# Reshaping a nanobody interface against a BolA family protein

The target is a BolA family transcriptional regulator from Pseudomonadota, or possibly one domain of it. The binder, a nanobody, is modelled against a site where helices meet a strand and its adjoining loop.

Target sequence: MIAAEIEARLRAELAPLALAIRDDSAQHAGHAGAREGGHFHVAVVSDRFTGLQRLARHRLVYHCLSDLMQRGIHALTIDARTPGESASGQA

Starting nanobody: ELQLVESGGGLVQAGGSLTVSCAASGDISSIELMGWSRQAPGKERELVAEIESGGRTKYADTVKGRFTISRDNAKNTLYLQMNSLKPEDTAMYYCAALRIVGDLGVIHWGQGTQVTVSG

A model of the two together, with the target as the first chain:
């Protein structure tokens, strides 16, 4: 299942303090064929984001998962925070 | 929903040129980064080029000096001009876009366009 591979990659590369993955592919049902892939939501809390602006954080996550995109990811929503930024509702 | 559609792939002779395009439609607001990646049969995916909304570009060493990424914001279309093509440039070329929506990044991929360099 591609979600387990997403988790394994993010744990290896980002050493997250918190990680949640949601498969949103059901909302994408009209495109559940071979060419569209799945839609995933990833919430990740990591010290690796310290000092990085929003674009750099999202680029980092994107690059960690880049080789999985051809294997079943059509779209990826990323919530990338430092531990200090996860004050409301993320834990 | 953001949609990305690649086009312009095809067969080309070594030493030739080709431009691939990626048309973005739908929810195109707040696109901050677009890029091209490629994957040849039996090889790992390789980042080829990226362009930020401010115009800053980044290229893989394997394509520097030969490939140019550009973006037409009025048409919401991403281009990759490929010159001096080599057989090793043969791959499926994928467009990607990153939107920033509040605190969230949203990445979409296209389905790819095939480029085949013979000779």
């Amino acid at each position: 299942m591609i979600a387990a591979e997403i988790e394994a990659r993010l744990r290896a590369e980002l050493a997250p303090l918190a990680l949640a993955i949601r498969d949103d592919s059901a909302q994408h049902a009209g495109h559940a064929g071979a060419r569209e892939g799945g839609h995933f939501h990833v919430a990740v809390v990591s010290d690796r984001f310290t000092g990085l602006q929003r674009l750099a954080r999202h680029r980092l996550v994107y690059h960690c998962l880049s080789d999985l995109m051809q294997r079943g990811i059509h779209a990826l929503t990323i919530d990338a925070r430092t531990p200090g930024e996860s004050a409301s509702g993320q834990a | 929903e953001l949609q990305l559609v690649e086009s312009g792939g095809g067969l080309v002779q070594a030493g030739g040129s080709l431009t691939v395009s990626c048309a973005a439609s739908g929810d195109i607001s707040s696109i901050e980064l677009m890029g091209w990646s490629r994957q040849a049969p039996g090889k790992e995916r390789e980042l080829v080029a990226e362009i930020e909304s401010g115009g800053r570009t980044k290229y893989a060493d394997t394509v520097k000096g030969r490939f140019t990424i550009s973006r037409d914001n009025a048409k919401n279309t991403l281009y990759l001009q490929m010159n001096s093509l080599k057989p090793e440039d043969t791959a499926m070329y994928y467009c990607a876009a990153l939107r920033i929506v509040g605190d969230l990044g949203v990445i979409h991929w296209g389905q790819g366009t095939q480029v085949t360099v013979s000779g």

Numbering runs sequentially along each chain, not by an antibody scheme. The target's helical surface presents charged R54 and R59, hydrophobic L55, and the rings of H58, Y62 and H63. Beside it runs the strand from A75 to D79.

All structures here are computed, and each effect on binding is a judgment drawn from a predicted interface, not a measurement. Each trial is compared with the parent sequence, meaning the best design so far. Substitutions are always in the binder.

## Trial 1: L33Q and D103V

The L33Q, D103V variant is predicted to perform far worse than the parent sequence. In the parent, CDR1 residue L33 rests against target L55 and R59, while CDR3 residue D103 forms salt bridges with target R54 and R81. The variant cannot be placed reliably. Losing either hydrophobic packing or charge pairing could be responsible.

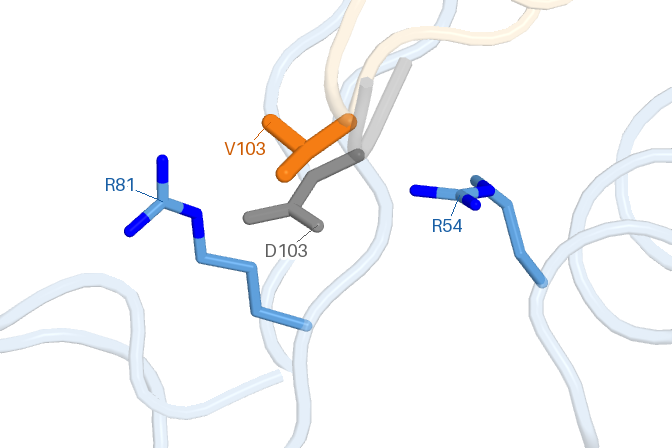
D103V near target R54 and R81, with the old side chain gray, the new one orange and target residues blue. Each close-up shows one of several predicted models, with close polar atoms joined by dashes; only those that persist from model to model count as bonds in the text.

## Trial 2: E32W and L33D

With E32W and L33D, predicted binding weakens sharply. In the parent's CDR1, E32 only grazes target L55, while L33 lies against L55 and R59. No dependable pose emerges. Aspartate might seem a match for target R59, but it gives up leucine's nonpolar surface, and the bulky tryptophan may add its own cost.

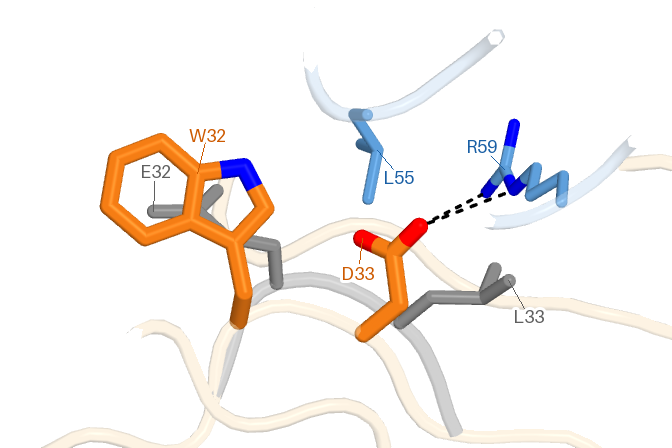
L33D and E32W beside target L55 and R59.

## Trial 3: E32I and G105Y

Following E32I and G105Y, computed affinity decreases. The parent's E32 has little contact, but G105 in CDR3 makes backbone hydrogen bonds to target H58 and the backbone of I78. Such a close approach probably leaves little room for tyrosine, although the variant's placement is uncertain and E32I may contribute.

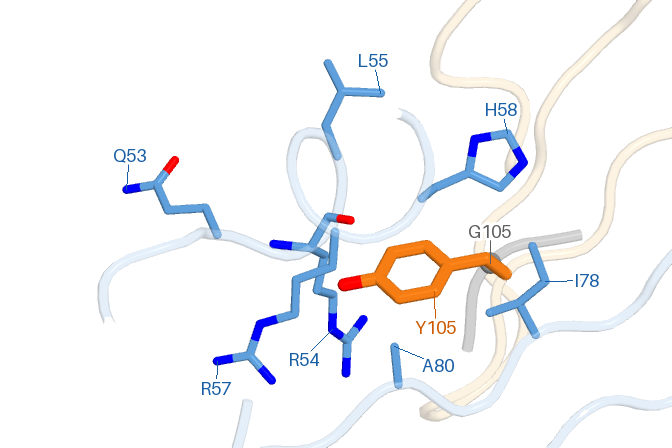
G105Y among target residues including R54, H58 and I78.

## Trial 4: L98N and G105Y

For the binder carrying L98N and G105Y, modelled association is strongly disfavored relative to the parent sequence. L98 in CDR3 normally sits against target L55 and H58. Polar asparagine may suit that patch poorly, compounding any crowding at position 105, but there is no trustworthy pose to confirm it.

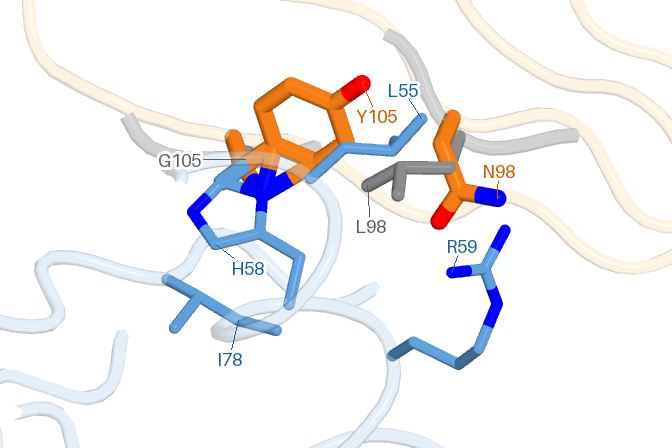
G105Y and L98N with target L55, H58, R59 and I78.

## Trial 5: E32P

The E32P variant is predicted to perform worse than the parent sequence. E32 hardly reaches target L55, and the variant has no clear placement, so contacts do not explain the result. Proline may distort CDR1, or the negative charge may matter near this arginine-bearing surface.

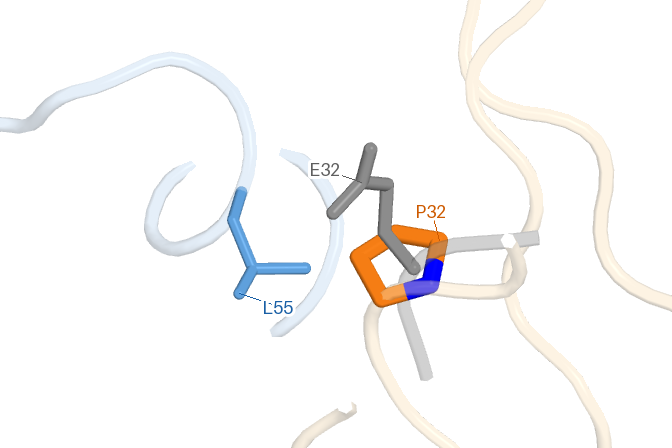
E32P next to target L55.

## Trial 6: I107V

With I107V, predicted binding improves. In CDR3, I107 touches target Y62, L76 and I78. Valine, one carbon smaller, keeps the Y62 contact and the backbone hydrogen bond to L76 but gives up packing against L76 and I78. The smaller side chain may let the loop settle more comfortably beside the strand. I107V is carried forward.

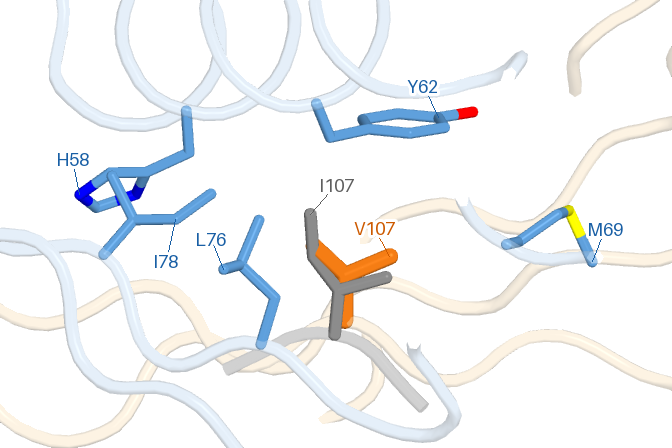
I107V among target residues including Y62, L76 and I78.

## Trial 7: E52R and V106I

After E52R and V106I, computed affinity falls below that of the parent sequence. At CDR2 position 52, arginine keeps the contact with target L55 but loses glutamate's salt bridge to R59. CDR3 position 106 only brushes target L76 and T77 in either form. The charge reversal is therefore the likelier cause, though it is not tested alone.

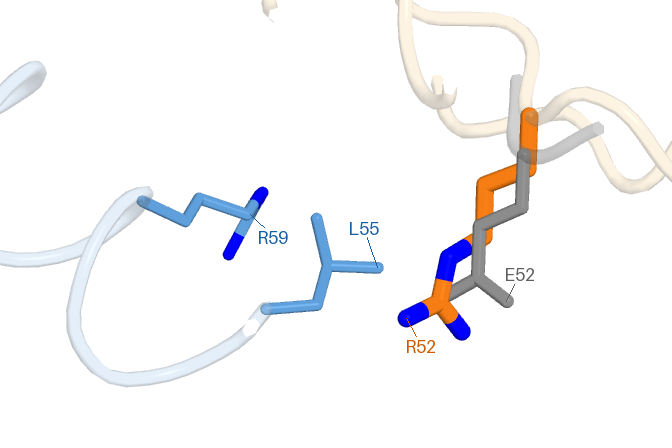
E52R beside target L55 and R59.

## Trial 8: I100H

For the binder carrying I100H, modelled association is favored over the parent sequence. I100 in CDR3 lies against target R54 and H58. Histidine contacts R54 and L55 and forms a hydrogen bond to H58, which suggests that this spot rewards a polar partner as well as packing. I100H joins I107V in the parent sequence.

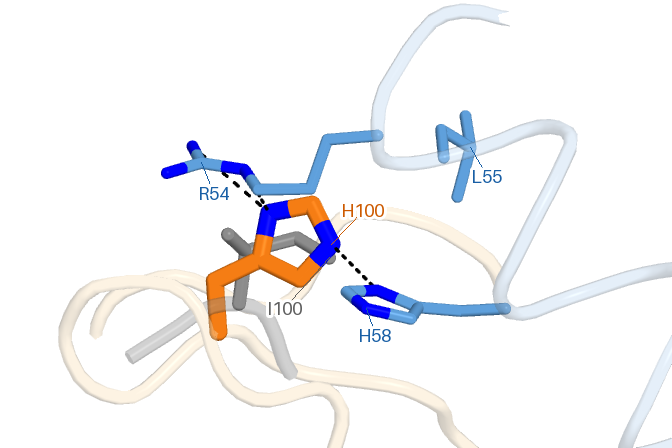
I100H with target R54, L55 and H58.

## Trial 9: E50Y and G105L

The E50Y, G105L variant is expected to perform far worse than the parent sequence. E50 in CDR2 makes a salt bridge to target R59 and a hydrogen bond to H63. Tyrosine removes that charge, while leucine adds bulk where G105 meets the target strand. Either could hurt, and the variant finds no convincing pose.

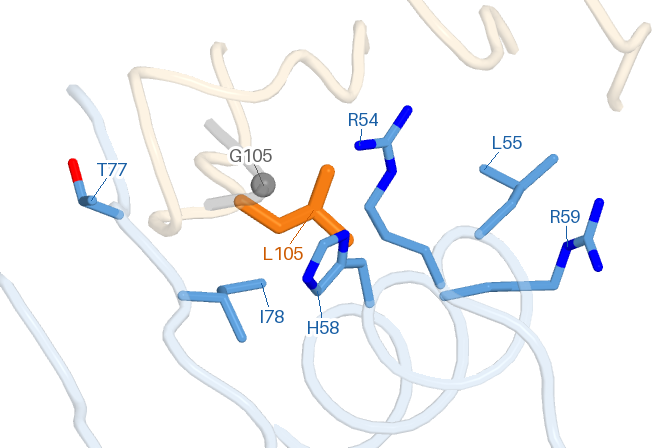
G105L, laid onto the earlier design's pose, near target H58, T77 and I78.

## Trial 10: L33S and G105P

With L33S and G105P, predicted binding weakens greatly. Serine offers less surface than L33 for contact with target R59. Proline restricts the backbone and lacks an amide hydrogen, so it may disrupt the pairing of position 105 with target I78. Both ideas rest on the parent's structure, since the variant's placement is unreliable.

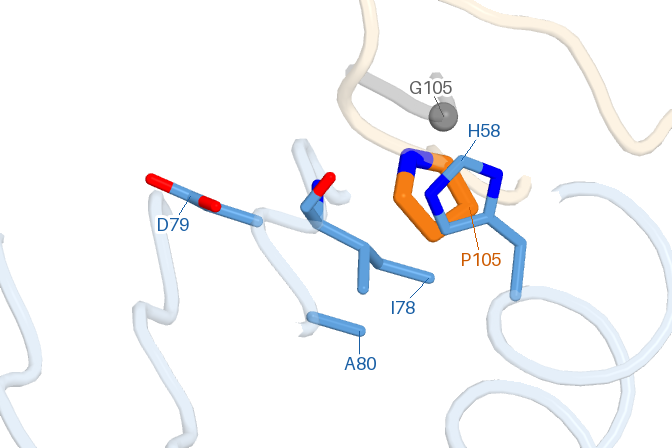
G105P, superimposed on the earlier design's pose, with target H58, I78, D79 and A80.

## Trial 11: E32D and H100E

Following E32D and H100E, computed affinity increases. Binder E32 by now rests against target L55, and aspartate does the same. E100 keeps histidine's contacts with target R54 and L55 and its hydrogen bond to H58, and adds packing against H58. Its negative charge plausibly suits nearby R54.

Around target R59, binder L98 gains a contact, E52 loses its salt bridge, and K58 brings a like charge close. Neither substitution can take sole credit for the net gain, and both enter the parent sequence.

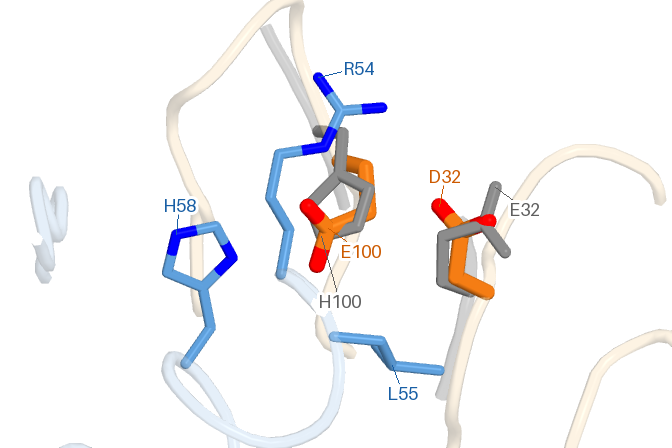
H100E and E32D with target R54, L55 and H58.

## Trial 12: E100V and V107I

For the binder carrying E100V and V107I, modelled association is strongly disfavored. V100 still touches target R54, L55 and H58 but loses the hydrogen bond to H58. I107 regains packing with target L76 and I78, while binder W109 loses contact with L76, and binder L98 with R59. Both substitutions may contribute, given the earlier preferences for a polar residue at 100 and valine at 107.

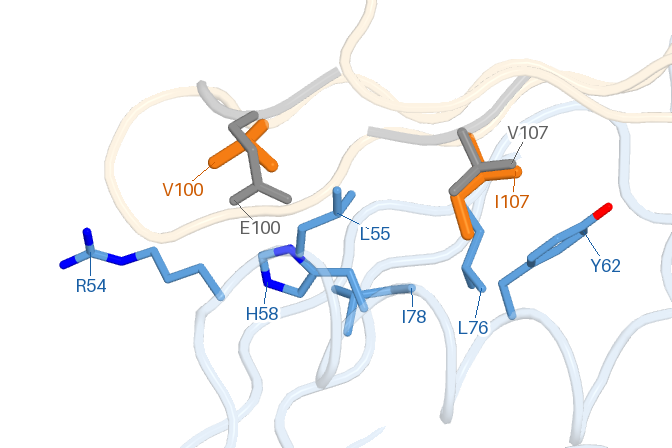
V107I and E100V with target residues including R54, H58, Y62 and L76.

## Trial 13: D32W

The D32W variant is predicted to perform far worse than the parent sequence. Tryptophan reaches target R59 as well as L55, and binder E52 recovers its salt bridge to R59. However, binder L98 loses contact with both L55 and R59. The large ring may displace more useful packing, and it also removes a negative charge.

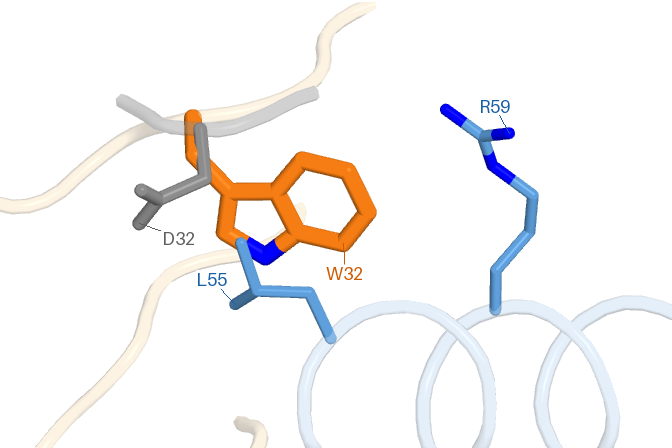
D32W beside target L55 and R59.

## Trial 14: E50N

With E50N, predicted binding weakens sharply. E50 lies against target R59, pairs with its charge and hydrogen-bonds to H63, whereas the shorter, neutral asparagine holds no stable contact. Binder Y94, A96 and L98 also lose their contacts with target Q70, Y62 and R59, respectively. A regained salt bridge from binder D103 to target R81 does not compensate. This single substitution points to E50 as an anchor.

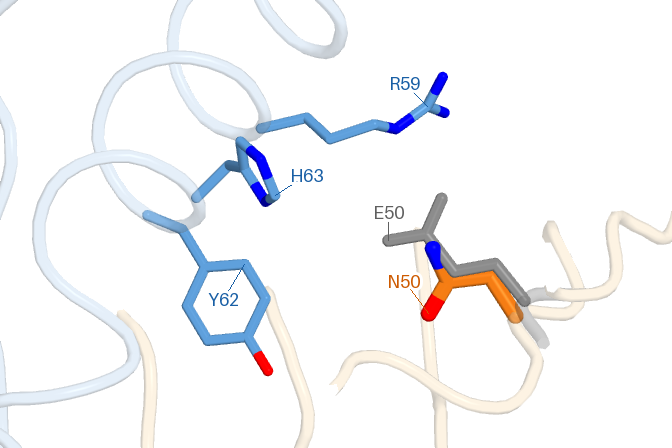
E50N near target R59, Y62 and H63.

## Trial 15: E50S and E100Q

After E50S and E100Q, computed affinity drops steeply. Serine, like asparagine, fails to hold target R59 and H63. Q100 keeps the hydrogen bond to target H58 but loses glutamate's packing. Binder A96 leaves target Y62, while binder E52 again pairs with R59. Losing E50 could account for much of the drop, so the cost of E100Q remains unclear.

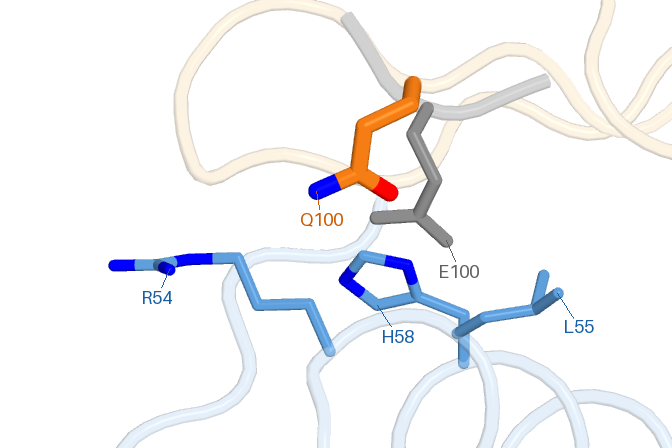
E100Q with target R54, L55 and H58.

## Trial 16: H108Y

For the binder carrying H108Y, modelled association is on par with the parent sequence. Either ring at this CDR3 position rests on target A75, and a lost contact between binder R45 and target M69 has no evident cost. The parent keeps H108.

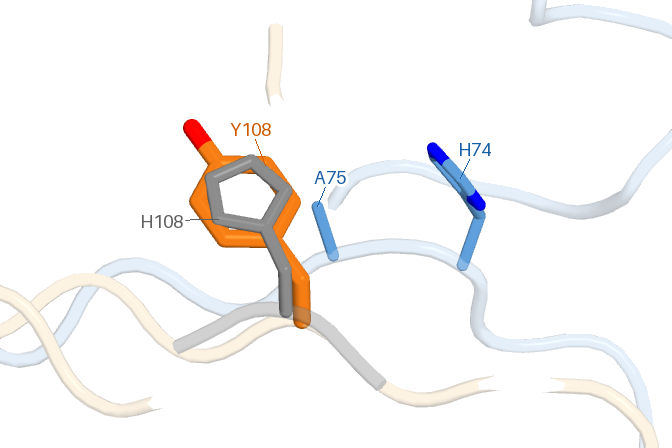
H108Y beside target H74 and A75.

## Trial 17: H108T

The H108T variant is predicted to perform about as well as the parent sequence. Threonine gives up the contact with target A75 and only skims H74, suggesting that packing here contributes little. H108 again stays.

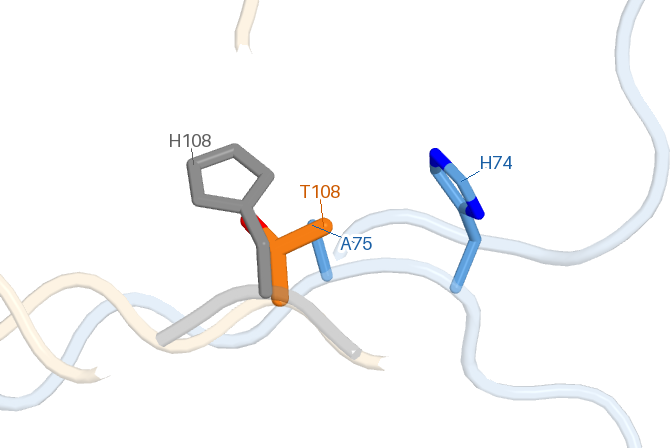
H108T beside target H74 and A75.

## Trial 18: L33E and G105I

With L33E and G105I, predicted binding weakens greatly. In the parent, L33 leans on target R59 and G105 pairs with the backbone of target I78. Glutamate could in principle attract R59, but branched isoleucine probably crowds the strand. The variant has no reliable pose, and the two effects cannot be separated.

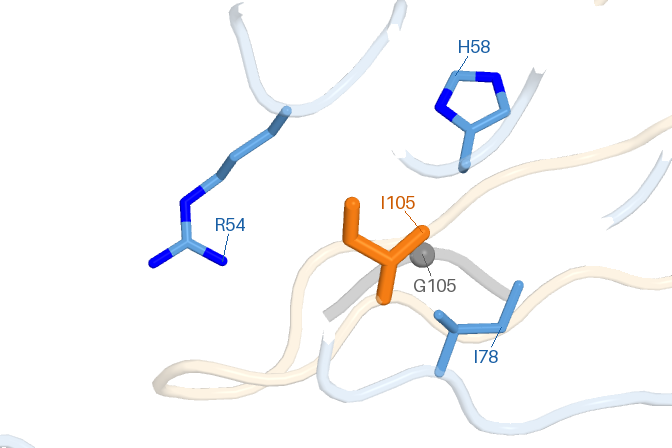
G105I near target R54, H58 and I78.

## The resulting design

The best design comes from trial 11. It carries E32D, I100E and I107V relative to the start, and is predicted to bind far better, with a confidently modelled interface.

Final sequence: ELQLVESGGGLVQAGGSLTVSCAASGDISSIDLMGWSRQAPGKERELVAEIESGGRTKYADTVKGRFTISRDNAKNTLYLQMNSLKPEDTAMYYCAALREVGDLGVVHWGQGTQVTVSG

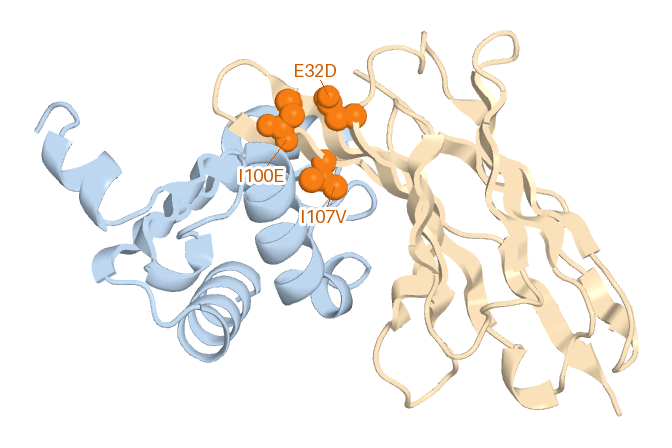
The whole final complex, with the target pale blue, the binder pale orange and side chains that differ from the start as orange spheres.

## What this target wants

Along the target's helical surface, the predictions favor acidic side chains set among hydrophobic contacts. The clearest case is binder E50, which engages target R59 and H63. Position 100 does best with a side chain that both packs and hydrogen-bonds to target H58, and position 32 with an acidic one, as in the E100 and D32 combination. Leucines at 33 and 98 appear worth keeping, although they are only replaced alongside other substitutions.

Along the strand, the predictions favor close backbone pairing, with binder G105 against target I78 and valine, in preference to isoleucine, at 107 against target L76. Binder D103 supplies a salt bridge to target R54. Framework residues R45, Y94 and W109 extend the interface but are untested, while position 108 tolerates both tyrosine and threonine.

The predictions argue against short neutral residues at 50 and proline or tryptophan at 32. With less certainty, because the evidence comes from paired substitutions, they also discourage arginine at 52, valine at 100 and replacing the glycine at 105.